# Designing an antibody Fv against an ASCH domain-containing protein

A tryptophan on a helix is the most distinctive residue of this site on the target, an ASCH domain-containing protein from Lactobacillaceae. The binder is an antibody Fv with a heavy chain (HC) and a light chain (LC).

Target: MRMGLAHDQFLLVKQGSKTIEIRLNDEKRQQLKVGDTIVFEDTTTAQTQRRTVSALEKFTSFAELYHKYRGPQVGSAPTDSETKMVADTYQLYTVWQEASFGVLAIHLQPAF

Starting design: VH: QVQLQESGPGLVKPSETLSLTCTVSGFSISLNLWHWVRQAPGKGLEWLGVIFVGINPDYNTPFTSRLTISVDTSKNQFSLKLSSVTAADTAVYYCARAYGSYFDHWGQGTLVTVSS VL: EIVLTQSPDFQSVTPKEKVTITCRASQSVSNILHWYQQKPDQSPKLLIKHASTLESGIPSRFSGSGSGTDFTLTINSLEAEDAATYYCQQVSEPPVTFGQGTKLEIK

Predicted structure:
Amino acid sequence: MRMGLAHDQFLLVKQGSKTIEIRLNDEKRQQLKVGDTIVFEDTTTAQTQRRTVSALEKFTSFAELYHKYRGPQVGSAPTDSETKMVADTYQLYTVWQEASFGVLAIHLQPAF
Amino acid sequence: QVQLQESGPGLVKPSETLSLTCTVSGFSISLNLWHWVRQAPGKGLEWLGVIFVGINPDYNTPFTSRLTISVDTSKNQFSLKLSSVTAADTAVYYCARAYGSYFDHWGQGTLVTVSS
Amino acid sequence: EIVLTQSPDFQSVTPKEKVTITCRASQSVSNILHWYQQKPDQSPKLLIKHASTLESGIPSRFSGSGSGTDFTLTINSLEAEDAATYYCQQVSEPPVTFGQGTKLEIK
């Protein structure tokens, strides 16, 4: 499966500090299974990298997810509050998309 | 334990502003979605709007010109102001917490009567 | 806006009987439909979330089914404390809307 990442998030995955990618559990993501390969594409540079899905974890809300997972592993600064992470995520997804699809934490294993 | 409590004047004159506050205890107001719902006497439930701290509220269409929902994080409260009220705004007003899409906690409700 | 139409509006029922309440959406809401119980002079209480998932602490005689546009709330073996008004709610897109309610009374 091919998925885009913002440049800063792409670098965090490449460095190995970001191990969880967060998406809506939309129709495309519902097709994922553990062991699948994701091809991440940097939306700025078009560079790619591969990761293997090690776990798929569903949440009702972004707040629930960020209560459990914080800081660099989700691509956030260590000092970011849960509220800031949720508010930033609502710049990308509406509350109605969250309601309709729910939230997916995609756990990543290192690429080859 | 999450608890919600509405407060505010029970009587408002026509053309004035209805103002209510929901006090949240047992949970941080910064961490969930917060809704206002009302129920006219003998009628069904009507959604008014939703807020998350730091994000512009979303209002039900008939109310977009008259309704303001706001958050005071220092008091762990969110508020409703409805301007230019008429008798049609007489209702029990509820605050509610949404966990994603479902409303898992409700205040006890407060009756607001709009009367000259 | 998505209109939710419940049926029936009112039903008088005998204890221990099965009760079925339907909710029809004017367009698909997927499974983003929830059921609430409201007793006289009380706030609504969540019963069923996402069409079929029972809320914690709700008796197992309550169940929900459906997806898309047609939904059902079922009360198996009605008890006296189940006398209330029942509302379906969709949250799949704004505005949030509720059904008109179904009032149950005990014979």

Numbering runs sequentially along each chain rather than following an antibody scheme. Binder residues carry HC or LC; all others belong to the target.

At the start, that tryptophan, Trp96, lies against HC Trp47, HC Val50, LC Val91, LC Pro94 and LC Val96, and hydrogen-bonds to HC Asp58. Each round mutates the working design, meaning the best so far. All structures and outcomes are computed, and none has been confirmed by experiment.

## Round 1

Q: Would a variant with HC L33W, HC V53Q and LC V91W lose grip on the target?

A: Yes, its predicted grip loosens greatly. HC Leu33 rests on Tyr90 and Val95, HC Val53 grazes Thr83 and Ala87, and LC Val91 meets Trp96. Tryptophans may overfill these spaces, but the variant cannot be placed reliably, and no single mutation can be blamed.

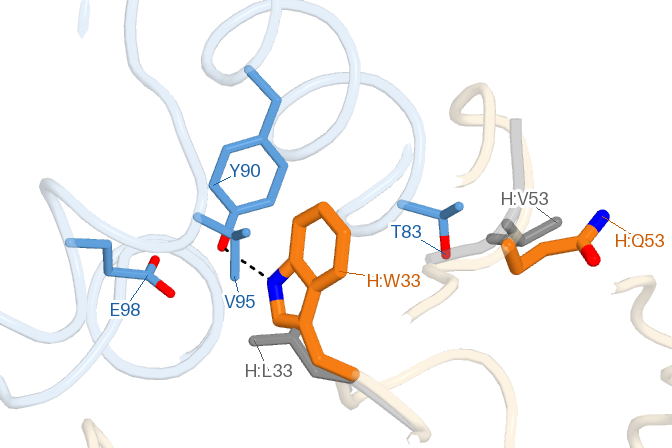
HC L33W and HC V53Q near Thr83, Tyr90 and Val95, with old side chains gray, new ones orange and target residues blue. In every panel, a dashed line is a polar contact in that particular model; the discussion ignores those that don't recur across predictions.

## Round 2

Q: Evaluate HC V53M, HC S101V and LC V91L: better binder, worse binder, or equivalent?

A: A much worse binder, by prediction. HC Ser101 sits against Ala99 and LC Val91 against Trp96, while HC Val53 hardly reaches the target. Every replacement is larger, so crowding is plausible, though the new binding geometry is uncertain.

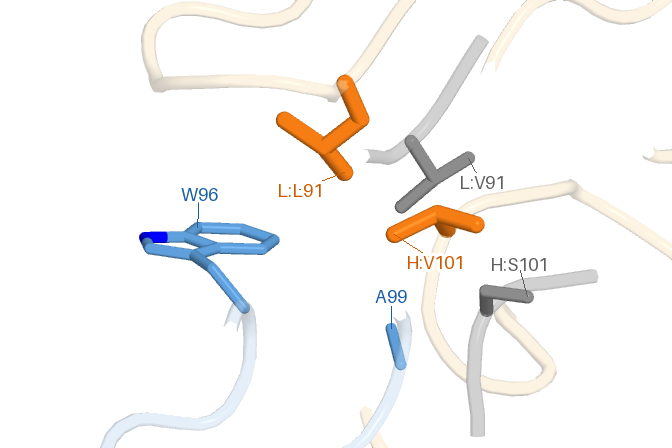
HC S101V and LC V91L beside Trp96 and Ala99.

## Round 3

Q: Relative to the working design, is a variant with HC L31G, HC Y99D and LC S92Y tighter or looser?

A: Far looser in the model, with no dependable bound structure. Beforehand, HC Leu31 touches Glu82, the LC Ser92 backbone hydrogen-bonds to Ser100, and HC Tyr99 lies against Thr60 and hydrogen-bonds to Glu64. Glycine removes a packing side chain and aspartate may repel Glu64; either could contribute.

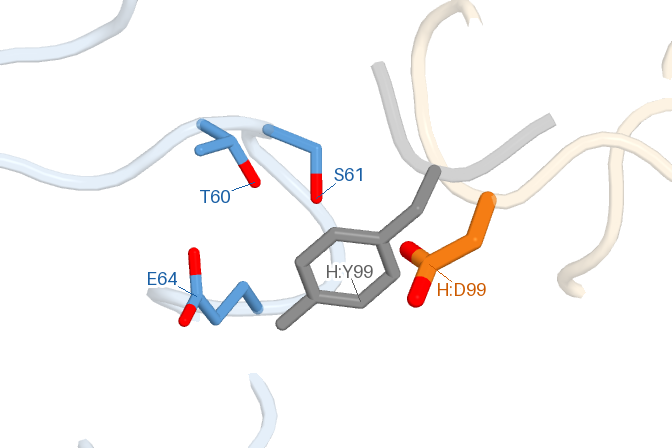
HC Y99D with Thr60, Ser61 and Glu64.

## Round 4

Q: If the LC S92H variant were made, would it lose grip?

A: No, its grip is predicted to tighten, and the mutation is kept. Histidine preserves serine's backbone hydrogen bond to Ser100 and adds a side-chain hydrogen bond to the same residue. Fuller contact with Ser100 probably explains the gain.

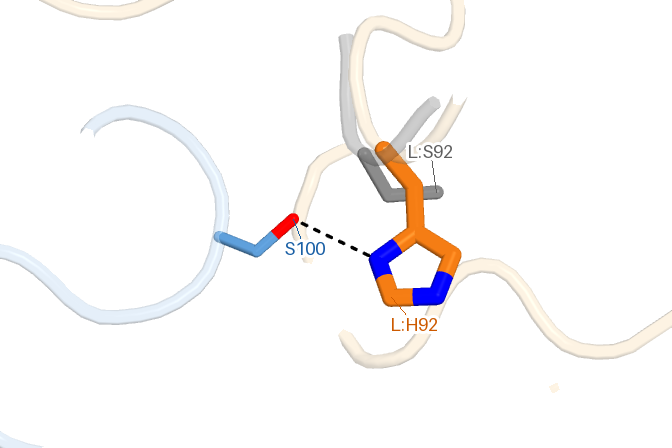
LC S92H next to Ser100.

## Round 5

Q: Evaluate HC F52Y with HC V53P: better, worse, or equivalent?

A: A better predicted binder, so both carry forward. HC Phe52 contacts Val86, Ala87 and Tyr90; tyrosine keeps an aromatic ring there but trades Ala87 for Thr83. Proline, like valine, only skims Thr83 and Ala87, though it may stiffen the loop. Nearby, HC Leu31 moves from Glu82 to His67, and HC Ser30 loses its backbone hydrogen bond to Thr83. The mutations' contributions cannot be separated.

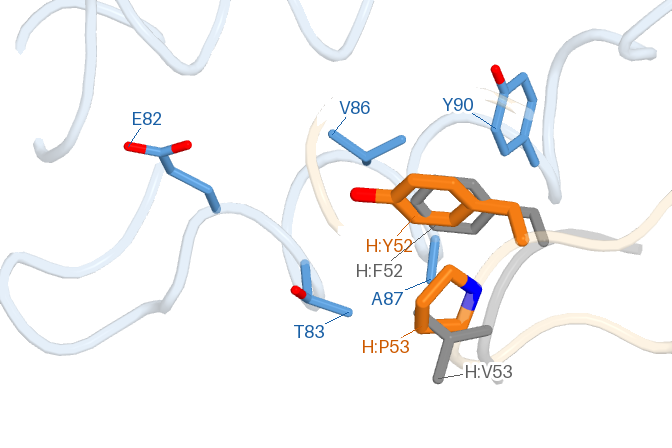
HC F52Y and HC V53P with Thr83, Val86, Ala87 and Tyr90.

## Round 6

Q: Do HC P53N, HC G54W and LC P94V make the working design tighter or looser?

A: Much looser, as computed. HC Pro53 and HC Gly54 both brush Ala87, while LC Pro94 flanks Trp96. Replacing prolines and a glycine could reshape both loops, but no trustworthy complex emerges to show it.

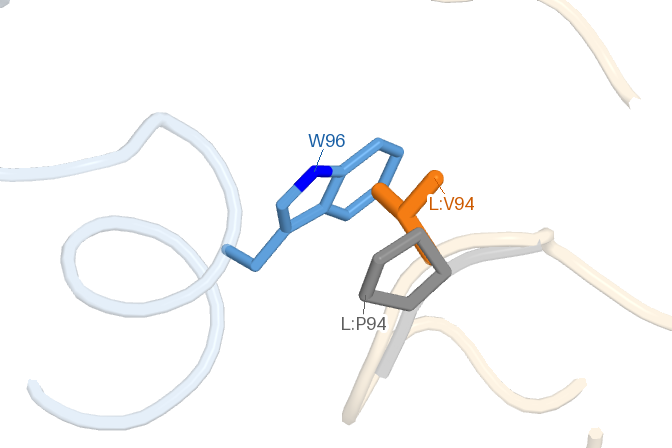
LC P94V near Trp96, with the variant laid onto the earlier design's pose.

## Round 7

Q: Would HC N32Y, HC Y99R and LC E93Q together cost the binder grip?

A: No, the modelled grip tightens, and all three join the working design. HC Arg99 lies against Thr60 and Glu64 as tyrosine does, but turns the hydrogen bond with Glu64 into a salt bridge. The other positions make no steady target contact before or after. Charge pairing is therefore a likely explanation, although it is not tested alone.

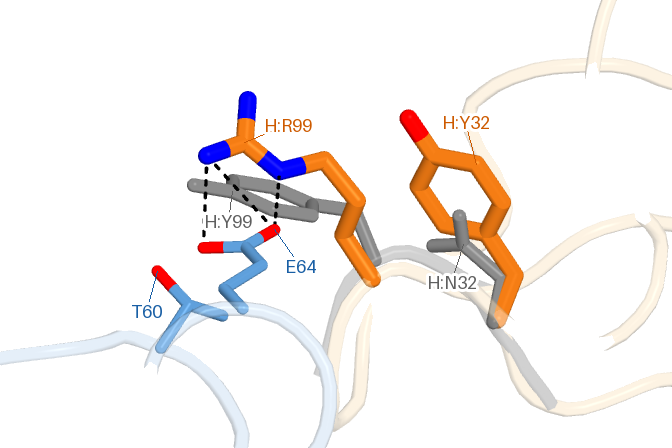
HC Y99R and HC N32Y with Thr60 and Glu64.

## Round 8

Q: Evaluate HC L33H: better binder, worse binder, or equivalent?

A: A far worse predicted binder. Histidine retains leucine's contacts with Tyr90 and Val95 and even hydrogen-bonds to Tyr90. However, HC Tyr52 leaves Tyr90 and picks up Ala63, while HC Tyr32 meets Glu64. The patch seems to prefer a nonpolar side chain, and a new hydrogen bond need not repay disturbed packing.

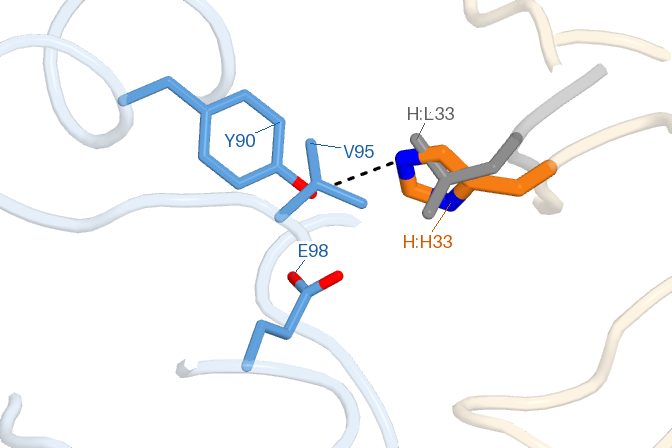
HC L33H among Tyr90, Val95 and Glu98.

## Round 9

Q: Relative to the working design, is a variant with HC I29V, HC W34Y and LC I32T tighter or looser?

A: Tighter, by prediction, and it becomes the working design. LC Ile32 touches Ala99 and Ser100, whereas the smaller threonine keeps only Ala99. Neither HC position steadily contacts the target in either form, yet HC Ser30 gains a hydrogen bond to Glu82 and HC Leu31 reaches Glu64. Their loop may have resettled, but the credit belongs to the set.

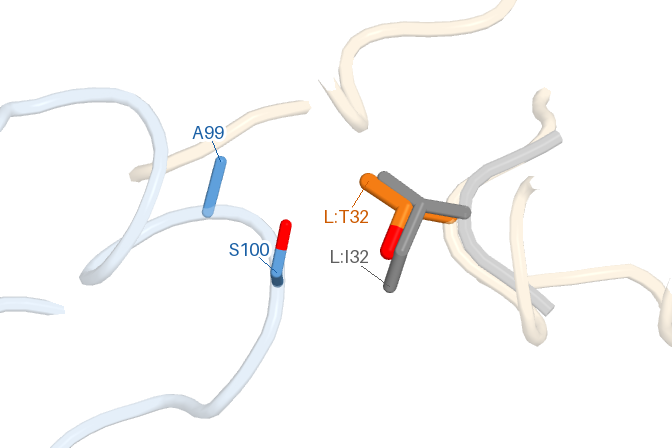
LC I32T beside Ala99 and Ser100.

## Round 10

Q: Would a variant with HC L31R, HC V50Y and LC H92F lose grip?

A: Yes, a large loss is predicted. HC Leu31 spans Ala63, Glu64 and His67, but arginine holds only His67. HC Tyr50 extends valine's Trp96 contact to Val95. LC Phe92 gives up the hydrogen bonds to Ser100, merely grazing it and Trp96. HC Ser30 also releases Glu82, and HC Leu33 and HC Tyr52 part from Tyr90. These scattered losses plausibly outweigh the gains, which include HC Tyr32 on Glu64 and HC Tyr52 on Ala63.

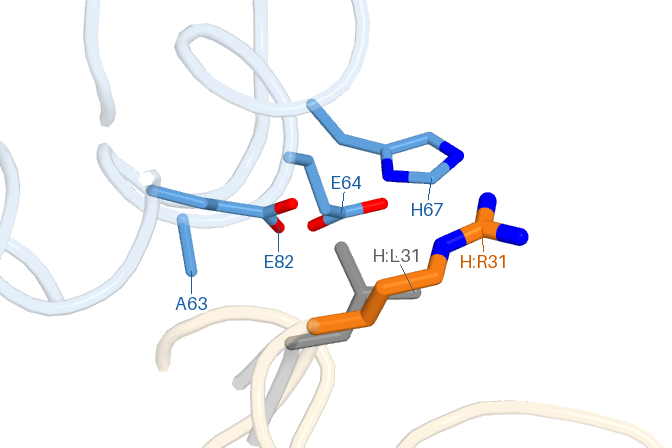
HC L31R with Ala63, Glu64, His67 and Glu82.

## Round 11

Q: Evaluate LC H92R: better, worse, or equivalent?

A: About equivalent in the model, so histidine stays. Arginine keeps the backbone hydrogen bond to Ser100 and substitutes packing for the side-chain bond. Either way of engaging Ser100 appears to serve.

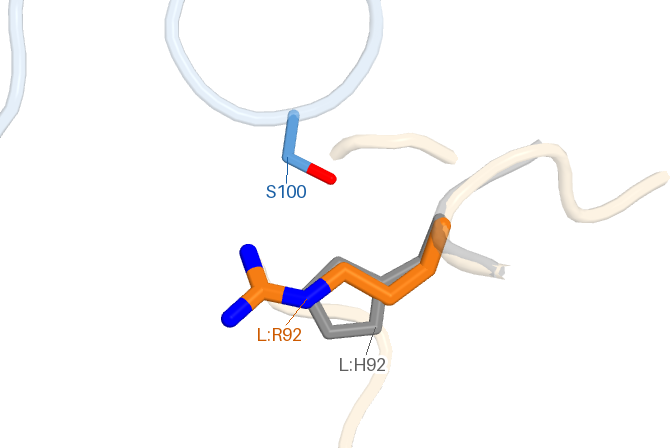
LC H92R next to Ser100.

## Round 12

Q: Is a variant with LC T32W and LC P94E tighter or looser than the working design?

A: Far looser, as predicted affinity goes. LC Thr32 rests on Ala99 and LC Pro94 on Trp96. Tryptophan may be too bulky, and glutamate brings charge into a largely nonpolar pocket, but the variant's placement is too uncertain to confirm either idea.

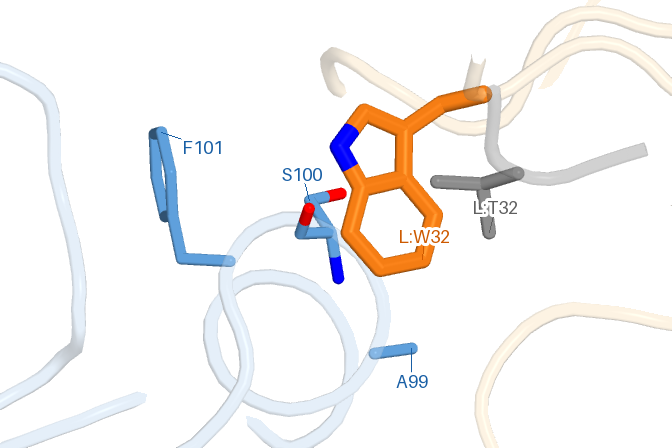
LC T32W with Ala99, Ser100 and Phe101.

## Round 13

Q: Would HC L31G, HC R99D and LC S30R loosen the binder's grip?

A: Yes, the computed grip falls sharply, and no reliable complex forms. Glycine removes the side chain lying across Ala63, Glu64 and His67, and aspartate replaces the salt-bridge partner of Glu64 with a like charge. LC Ser30 has no steady contact to lose. Both HC mutations also appear in round 3, casting suspicion on the pair without separating them.

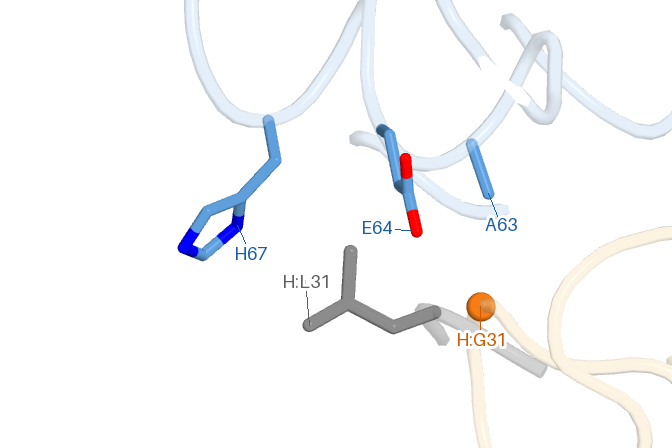
HC L31G near Ala63, Glu64 and His67, with the variant laid onto the earlier design's pose.

## Round 14

Q: Evaluate LC V91I: better binder, worse binder, or equivalent?

A: A worse binder, by prediction. Isoleucine keeps valine's contact with Trp96 and reaches Ala99, but LC Thr32 loses its own contact with Ala99. Even one extra carbon seems to crowd this corner.

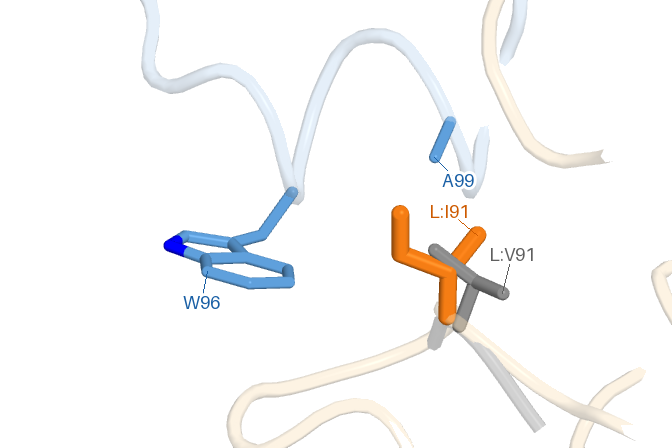
LC V91I beside Trp96 and Ala99.

## Round 15

Q: Relative to the working design, is HC S30A tighter or looser?

A: Neither; predicted affinity is about the same, and serine stays. Alanine drops the hydrogen bond to Glu82 and only brushes Ala63, Glu82 and Thr83. That bond apparently adds little, perhaps because water can replace it.

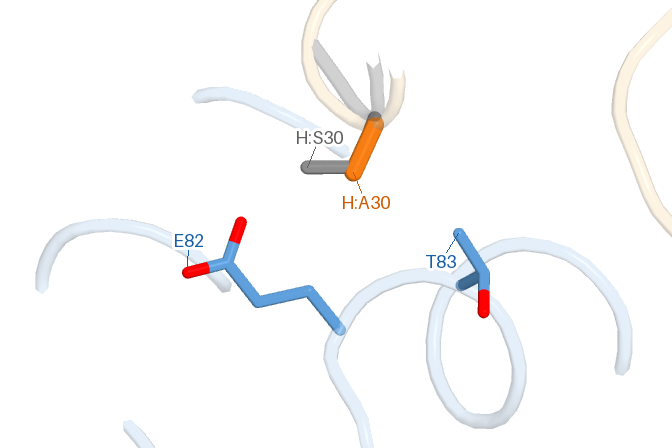
HC S30A with Glu82 and Thr83.

## Round 16

Q: Would a variant with HC L31M and HC Y102F lose grip?

A: No, its expected grip is roughly unchanged, and neither mutation is adopted. Methionine covers Ala63, Glu64 and His67 as leucine does, consistent with their similar size and nonpolar character. HC Phe102 settles against Thr60, which tyrosine only skims, without evident benefit.

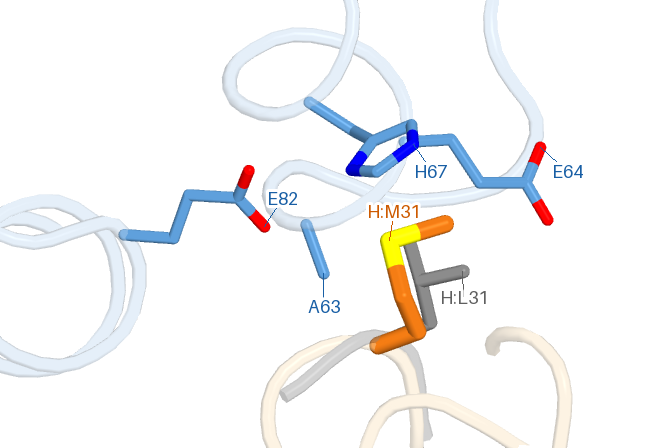
HC L31M with Ala63, Glu64, His67 and Glu82.

## What the target wants

The best design comes from round 9 and is predicted to bind far better than the start. It carries HC I29V, N32Y, W34Y, F52Y, V53P and Y99R, with LC I32T, S92H and E93Q.

Final design: VH: QVQLQESGPGLVKPSETLSLTCTVSGFSVSLYLYHWVRQAPGKGLEWLGVIYPGINPDYNTPFTSRLTISVDTSKNQFSLKLSSVTAADTAVYYCARARGSYFDHWGQGTLVTVSS VL: EIVLTQSPDFQSVTPKEKVTITCRASQSVSNTLHWYQQKPDQSPKLLIKHASTLESGIPSRFSGSGSGTDFTLTINSLEAEDAATYYCQQVHQPPVTFGQGTKLEIK

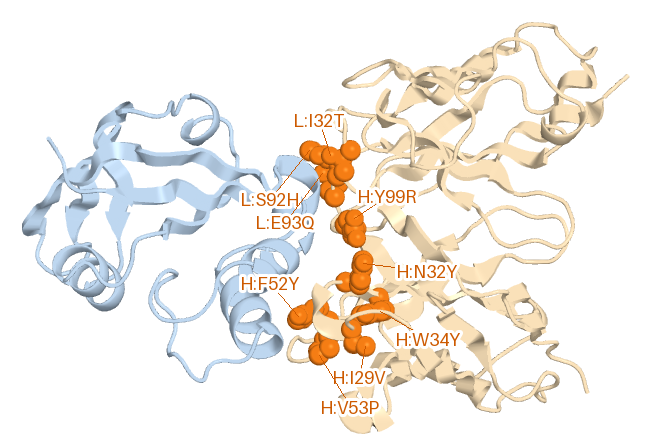
The whole final complex, with the target pale blue, the binder pale orange and side chains that differ from the start as orange spheres.

The predictions favor preserving the pocket around Trp96: HC Trp47, HC Val50, LC Val91, LC Pro94 and LC Val96 for nonpolar packing, and HC Asp58 for hydrogen bonding. They also favor keeping Tyr90 covered by aliphatic HC Leu33 and HC Ile55 and aromatic HC Tyr52.

Around this core, they favor histidine or arginine at LC 92 to engage Ser100, and leucine or methionine at HC 31 across Ala63, Glu64 and His67. Positive HC Arg99 opposite Glu64 and compact LC Thr32 beside Ala99 belong to favored combinations, though neither is isolated. The hydrogen bond from HC Ser30 looks dispensable.

The clearest things to avoid are histidine at HC 33 and extra bulk at LC 91. Evidence from combined mutations also argues against aspartate at HC 99, glycine at HC 31, large residues facing Ala99, and replacing LC Pro94.